How does a small protein get a hold on a surface made mostly of beta strand? This site mixes short greasy side chains with serines, threonines and negatively charged glutamates. A partner has to cover the nonpolar patches while accommodating the polar groups and the backbone between them.

The target is a twin-arginine translocation signal domain-containing protein from Halarchaeum, possibly just one domain of it, and the binder is a 73-residue minibinder. Every structure and outcome here is computed, and none is measured.

Target sequence: MDRRTLLRGAGTVALAALAGCAGTESAESSLLVASEDFHFDDDGALVVTAVVSNVGDARHGATVVFAPEVNGELVERRIEVELGAHETRAVETTYGDVDEADVSSLELSVSLEDVR

Starting binder: PPELDVEVENPDDWDVDIVSAEKDDNYYRLKVRANPKKDAKDAKLRVFLDGKERGTAELDPKFSNYPFPIPIQ

Predicted structure:
């Protein structure tokens, strides 16, 4: 904290915080899964949805990993996203081979991998 | 209290509303409902806090509920 404080003339680049630095934000703390949900469409097929948000000031990317466990079987899918600063996006995937009539249990998980 | 507003690129094709807004220590967490009208196409949503654009989203006619976290700063 070497701020002599140049309130008026300072502005210093305070080296302190700024000198060695770039306002480097962490990609992993900037992308988040804001919600996840599922439903069945009119044909009875499982649809899994996620809303991903970049709450940071730089562009970030990740792989969205949809991992519903249907009747004890994990059925994973991956979609890559890149989001600009402050962008929110909905992504979804449809499991045309998973029929509502055959589902007795479903546990939904959506995560981000390879966050960059 | 801060002012929250939303704009949609083609408002004749979309009904958009802020359904709720909750604040925690880190975010204003909006829930935006965007209902497409007949033949609506994909559209860009812009979100404003106190007159400044603080976020965007791509609206998809197949999806109408958007949770939208806006960092407080």
């Amino acid at each position: 904290m070497d701020r002599r404080t140049l309130l008026r003339g300072a502005g210093t680049v305070a080296l302190a915080a700024l000198a060695g630095c770039a306002g480097t934000e962490s990609a992993e703390s900037s992308l988040l899964v804001a919600s996840e949900d599922f439903h069945f469409d009119d044909d009875g097929a499982l649809v899994v949805t996620a809303v991903v948000s970049n709450v940071g000031d730089a562009r970030h990317g990740a792989t969205v990993v949809f991992a519903p466990e249907v009747n004890g079987e994990l059925v994973e899918r991956r979609i890559e996203v890149e989001l600009g600063a402050h962008e929110t996006r909905a992504v979804e995937t449809t499991y045309g081979d998973v029929d509502e009539a055959d589902v007795s249990s479903l546990e939904l998980s959506v995560s981000l991998e390879d966050v960059r | 209290p801060p002012e929250l507003d939303v704009e949609v690129e083609n408002p004749d094709d979309w009904d958009v509303d802020i359904v709720s807004a909750e604040k925690d220590d880190n975010y204003y967490r909006l829930k935006v409902r965007a209902n497409p009208k007949k033949d609506a196409k994909d559209a860009k949503l812009r979100v404003f806090l106190d007159g400044k654009e603080r976020g965007t989203a791509e609206l998809d006619p197949k999806f109408s509920n958007y949770p939208f976290p806006i960092p407080i700063q």

In the starting model, binder strand 5 pairs with the target through backbone hydrogen bonds from T56 to the target's H86 and T88. Binder strand 6 lays P67, F68, P69 and P71 against the target, while the binder's Y27 covers the target's L32 and V55. In a binder loop, K62 forms a salt bridge with the target's E92, and F63 rests on its A90.

Each mutant is compared with its parent, the best design up to that point. Swaps always refer to the binder.

In what direction, if any, would P67→A move predicted binding?

Prediction: Sharply downward. In the parent, the ring of P67 in strand 6 lies against the target's A34 and V51. With alanine there, the model finds no reliable way to dock the binder, so there are no new contacts to inspect. Alanine offers less nonpolar surface and a freer backbone, and either might matter in this parent. The swap is dropped.

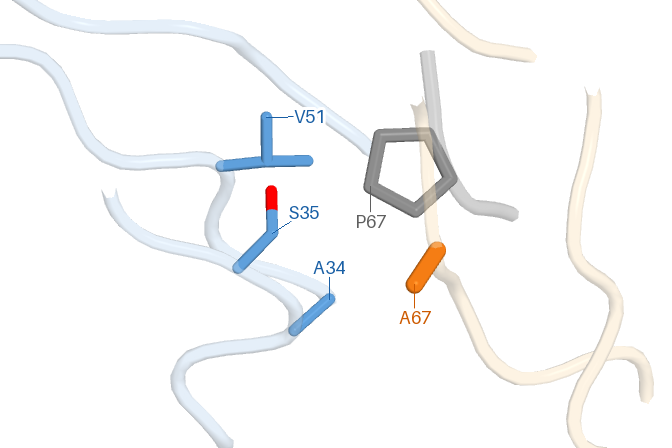
P67→A near the target's A34, S35 and V51, with the old side chain in gray, the new one in orange and target residues in blue. Throughout, dashed lines are the polar contacts of just the one model drawn; the discussion ignores those that don't recur across predictions.

Would the E58→L mutant hurt the binder's modelled grip?

Prediction: No, it would improve it. E58 in strand 5 holds a negative charge close to the target's E87. Leucine removes that pairing, and its backbone hydrogen-bonds to the backbone of the target's T88. Relief of the repulsion plausibly lets the strands pair more closely. Elsewhere, binder P67 picks up the target's S35, and binder P69 lets go of A34. This mutant becomes the parent.

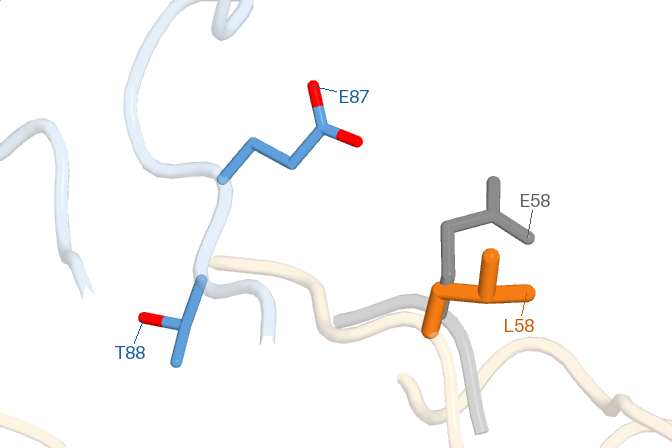
E58→L beside the target's E87 and T88.

What does P69→T do to the predicted affinity?

Prediction: Lowers it greatly. P69, in strand 6, sits against the target's L32, S53 and V55. Threonine brings a hydroxyl to this largely greasy patch, which may be a poor match, though the mutant gives no trustworthy complex in which to check. Proline stays.

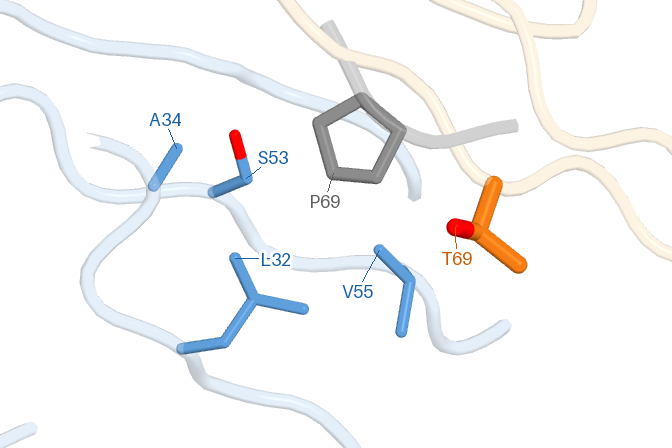
P69→T with the target's L32, A34, S53 and V55.

Is P69→L something I'd regret ordering, going by predicted binding?

Prediction: Probably; binding gets much worse. Leucine is nonpolar, as the target's L32 and V55 would seem to invite, yet a well-defined complex is again lost. Greasiness alone is evidently not enough, and leucine's shape may fit badly where the compact ring sits. The parent is unchanged.

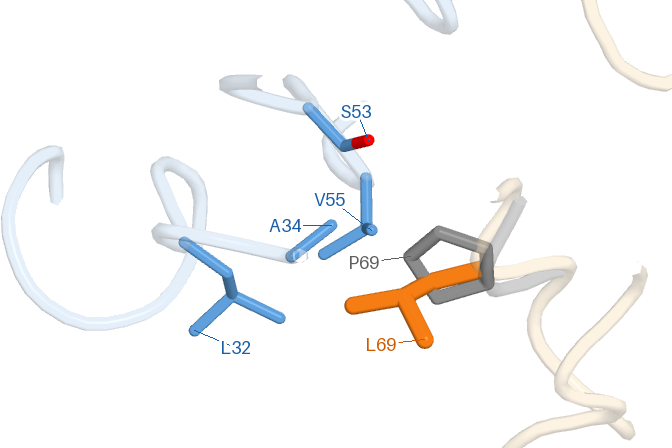
P69→L with the target's L32, A34, S53 and V55.

Could you check whether D39→G gives the target a stronger predicted partner than the parent?

Prediction: Yes, a stronger partner. Position 39 lies in a binder loop and makes no lasting contact with the target as either residue, so contacts do not explain the gain. Glycine might ease the loop's geometry, or shedding a negative charge might help against an acidic target. The swap is carried forward.

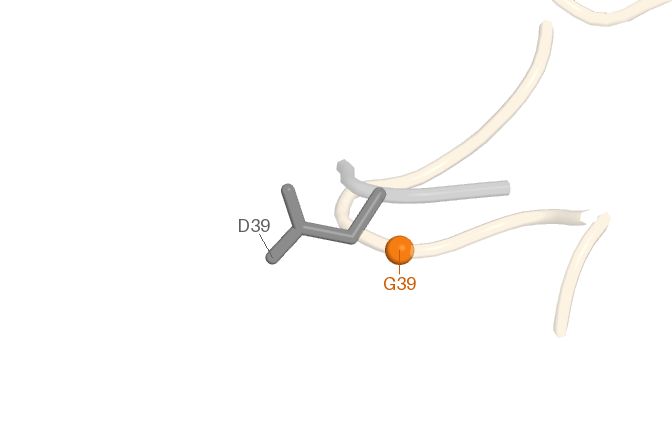
D39→G, with no target residue near enough to draw.

Which way, if any, would F68→M shift computed binding?

Prediction: Neither way; it stays about where it is. The phenylalanine in strand 6 leans on the target's T88, and methionine does the same. A flexible nonpolar chain appears to serve as well as an aromatic ring. The parent keeps F68.

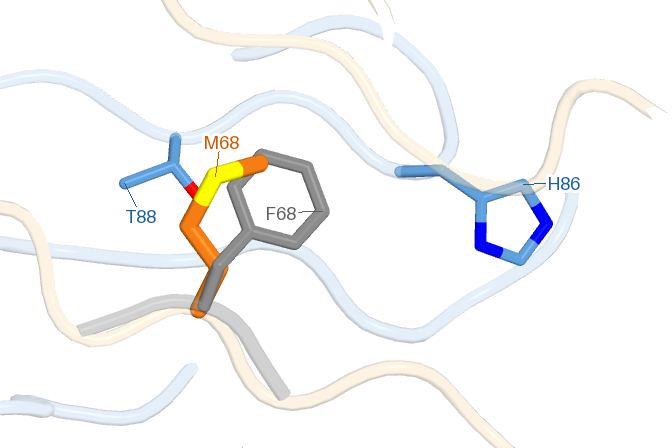
F68→M near the target's H86 and T88.

Would a mutant combining F63→H, P67→A and F68→V weaken the predicted grip?

Prediction: No, it would strengthen it. Like the phenylalanine it replaces, H63 covers the target's T49 and A90, but it also reaches E92 and hydrogen-bonds to it. A ring with polar nitrogens suits a spot where nonpolar surface meets a carboxylate. V68 keeps the contact with the target's T88, while A67 touches only A34, giving up S35 and V51.

No single swap can take the credit. Notice, though, that P67→A, so damaging alone in the starting design, is tolerated here, so its effect seems to depend on the rest of the binder. All three swaps enter the parent.

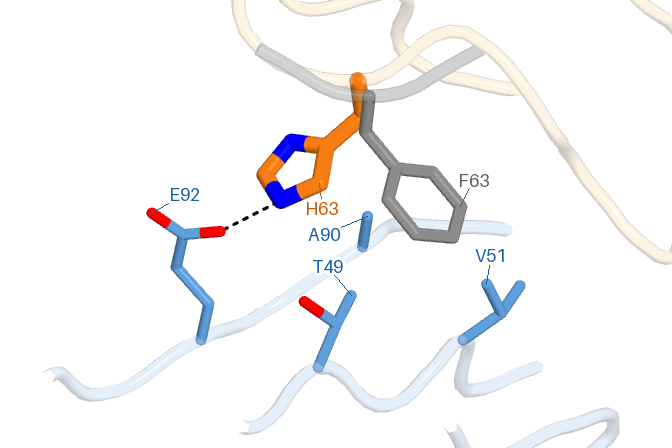
F63→H among the target's T49, V51, A90 and E92.

How does D17→K affect the binder's computed affinity?

Prediction: In no meaningful way. Position 17 in strand 2 has no steady contact with the target before or after. Reversing its charge brings no gain, so simply making the binder more positive does not look like a general recipe. The swap is left out.

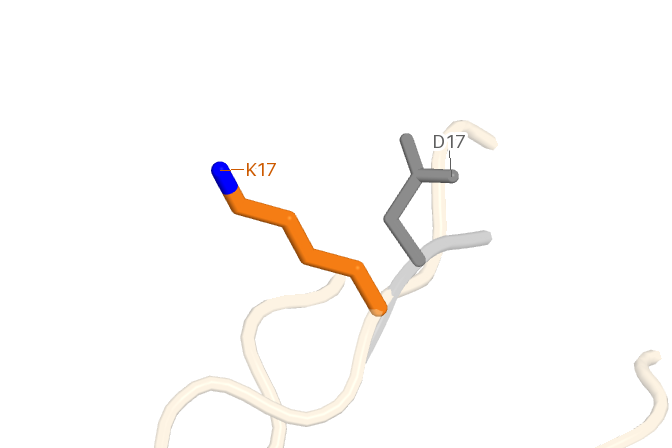
D17→K, with no target residue within drawing range.

Would I regret ordering P69→A, as far as predicted binding goes?

Prediction: Very likely; binding falls a long way. In this parent, P69 touches the target's A34, S53 and V55. Alanine touches only L32, and the binder settles in a different position. A methyl group is probably too small to fill the patch. P69 is retained.

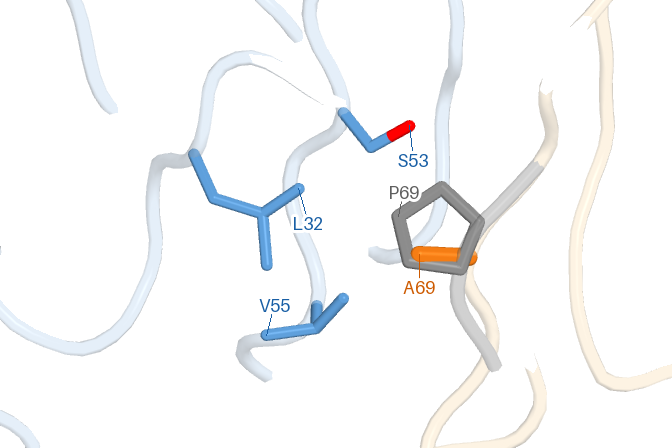
P69→A near the target's L32, S53 and V55, with the old binder laid onto the new pose.

Does H63→P give the target a stronger partner than the parent, according to the model?

Prediction: No, a weaker one. Histidine's contacts with the target's T49, A90 and E92 all disappear, hydrogen bond included, and proline makes no lasting ones in their place. Binder L58 comes to rest against the target's E87, but that does not make up the loss. Proline probably lacks the reach, and it may also reshape the loop. H63 stays.

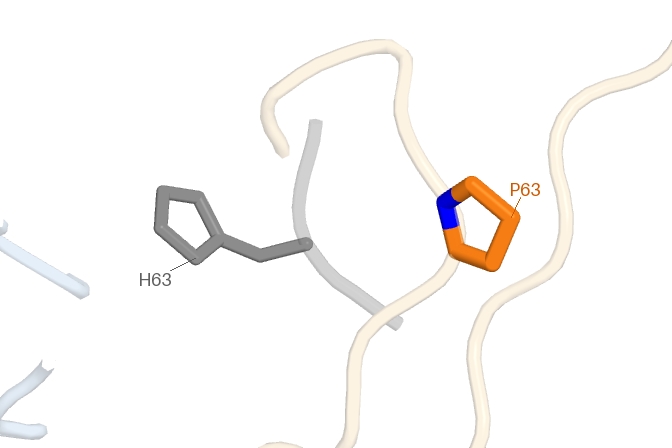
H63→P, with the old binder laid onto the new pose and no target residue close enough to draw.

In what direction, if any, would L4→Y push predicted binding?

Prediction: Upward. Neither leucine nor tyrosine at this position in strand 1 makes a steady contact with the target, so the interface offers no explanation. An indirect effect on the binder's own fold is possible. This mutant becomes the parent.

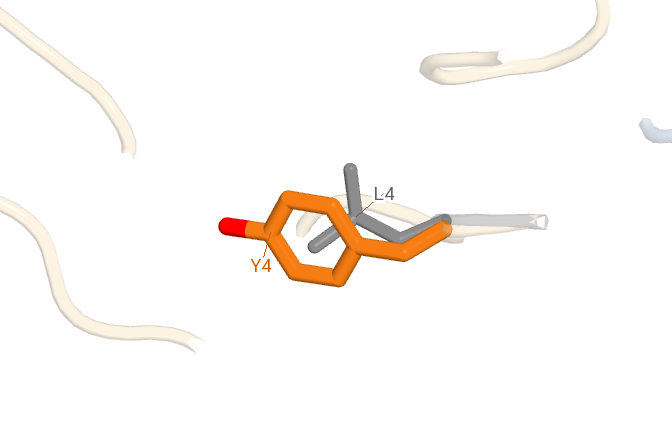
L4→Y, with the old binder laid onto the new pose and no target residue near enough to show.

Would N10→E, H63→F and V68→M together hurt the modelled grip?

Prediction: No, binding should hold about steady. Loop position 10 stays clear of the target, and M68 meets the target's T88 just as valine does. In this parent, H63 lies on the target's T49, V51 and A90, without the hydrogen bond to E92. Phenylalanine covers T49, A90, V91 and E92. Either ring seems able to serve, although the swaps could be masking one another. None is kept.

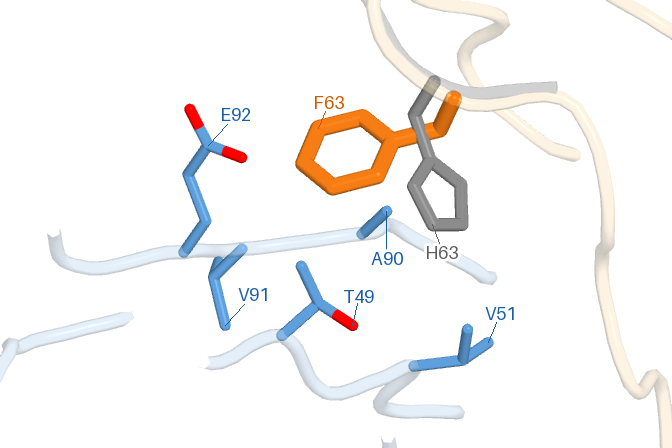
H63→F with the target's T49, V51, A90, V91 and E92.

What do P11→F, D17→N and P69→D do to the predicted affinity?

Prediction: Lower it drastically. No dependable complex emerges. In the parent, loop residue P11 and strand residue D17 have no steady target contact, whereas P69 covers the target's L32, A34, S53 and V55. A carboxylate on that mostly nonpolar patch is the likeliest culprit, but this mutant does not isolate it. All three swaps are discarded.

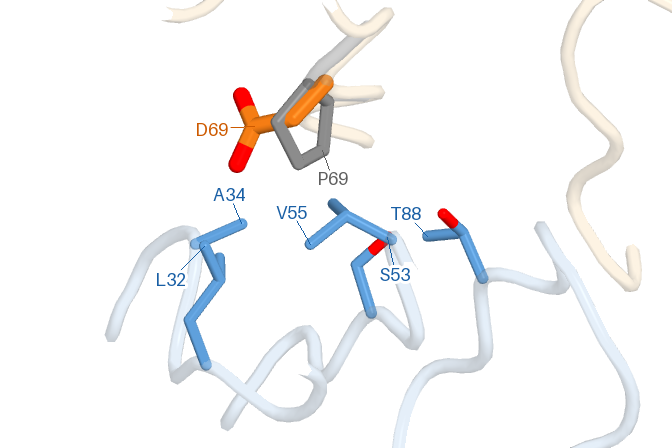
P69→D near the target's L32, A34, S53, V55 and T88, with the mutant laid onto the earlier design's pose.

Is V8→Q an order I'd regret, judging by computed binding?

Prediction: Not really; binding is essentially unchanged. The binder shifts on the target, but position 8 in strand 1 makes no lasting contact as valine or as glutamine. The parent keeps V8.

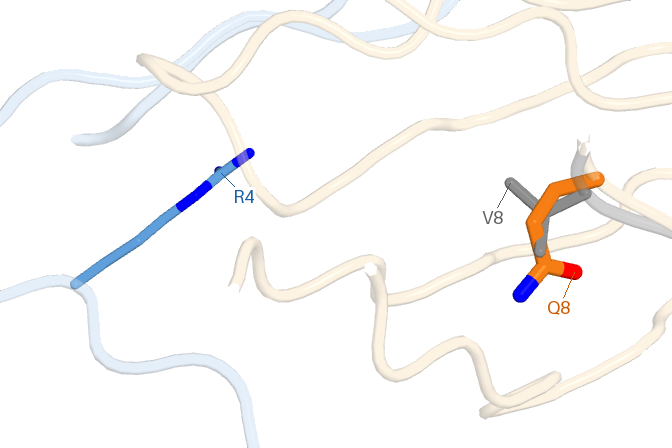
V8→Q, with the target's R4 drawn.

Could you check whether P69→I makes a stronger predicted partner than the parent?

Prediction: No, an equivalent one. Isoleucine preserves proline's contacts with the target's L32, A34, S53 and V55. It adds a backbone hydrogen bond to S53, and binder P71 gains a contact with the target's H86.

So the ring itself is not indispensable. Isoleucine is nonpolar, unlike threonine, larger than alanine, and branched closer to the backbone than leucine. That combination may be what fits, although those mutants have earlier parents. With no gain, P69 stays.

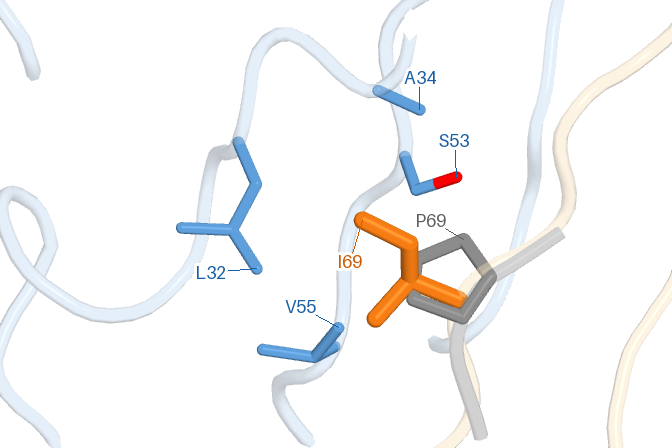
P69→I against the target's L32, A34, S53 and V55, with the old binder laid onto the new pose.

Where, if anywhere, would D5→Y, Y27→K and T56→H together move predicted binding?

Prediction: Nowhere much; it stays put. Position 5 in strand 1 remains out of contact. In strand 3, K27 keeps tyrosine's contact with the target's L32 but loses V55. H56 preserves the backbone pairing with the target's H86 and T88, and also lies against E87 and hydrogen-bonds to it.

The binder shifts, with its R29 bonding to the backbone of the target's A34 and its L58 touching E87. Gains and losses may cancel, and the swaps are not adopted.

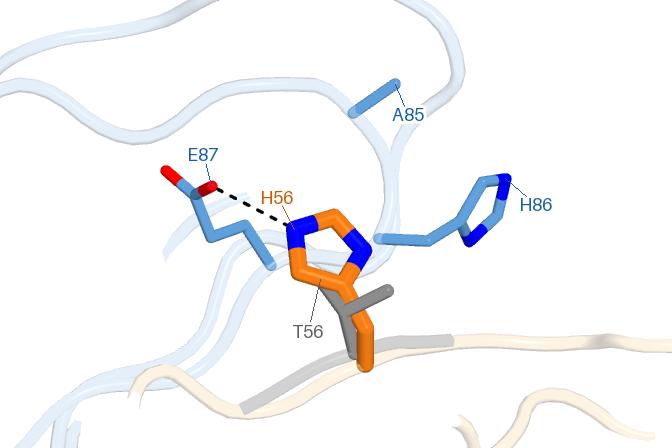
T56→H beside the target's A85, H86 and E87.

The best design overall is the parent that emerges from L4→Y, which also carries D39→G, E58→L, F63→H, P67→A and F68→V. Its interface is modelled with confidence, and it is predicted to bind far better than the starting design.

Final binder: PPEYDVEVENPDDWDVDIVSAEKDDNYYRLKVRANPKKGAKDAKLRVFLDGKERGTALLDPKHSNYAVPIPIQ

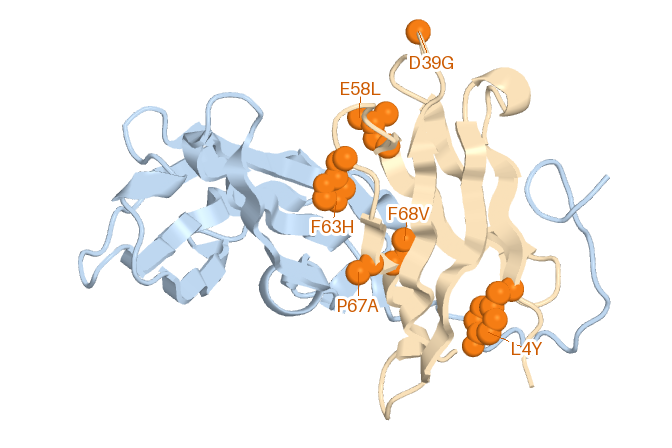
The whole final complex, with the target in pale blue, the binder in pale orange and side chains that differ from the start as orange spheres.

What does this target want from a binder? The predictions favor a strand that pairs backbone to backbone with the target's H86 and T88, here through binder positions 56 and 58. Threonine or histidine preserves that pairing at 56. At 58, they prefer leucine to a glutamate that would sit beside the target's E87.

Binder position 69 is the most demanding of those tested. The predictions favor proline or isoleucine over the target's L32, A34, S53 and V55, and argue against alanine, threonine, leucine and probably aspartate. Binder Y27 and P71 add nonpolar cover around the target's V55.

At binder position 63, they favor a histidine or phenylalanine ring reaching the target's T49 and A90, and disfavor proline. Position 68 accepts nonpolar side chains of several shapes against the target's T88, while alanine at 67 is supported only in the company of other swaps. Away from the interface, the predictions also favor the binder's G39 and Y4, for reasons the contacts do not reveal.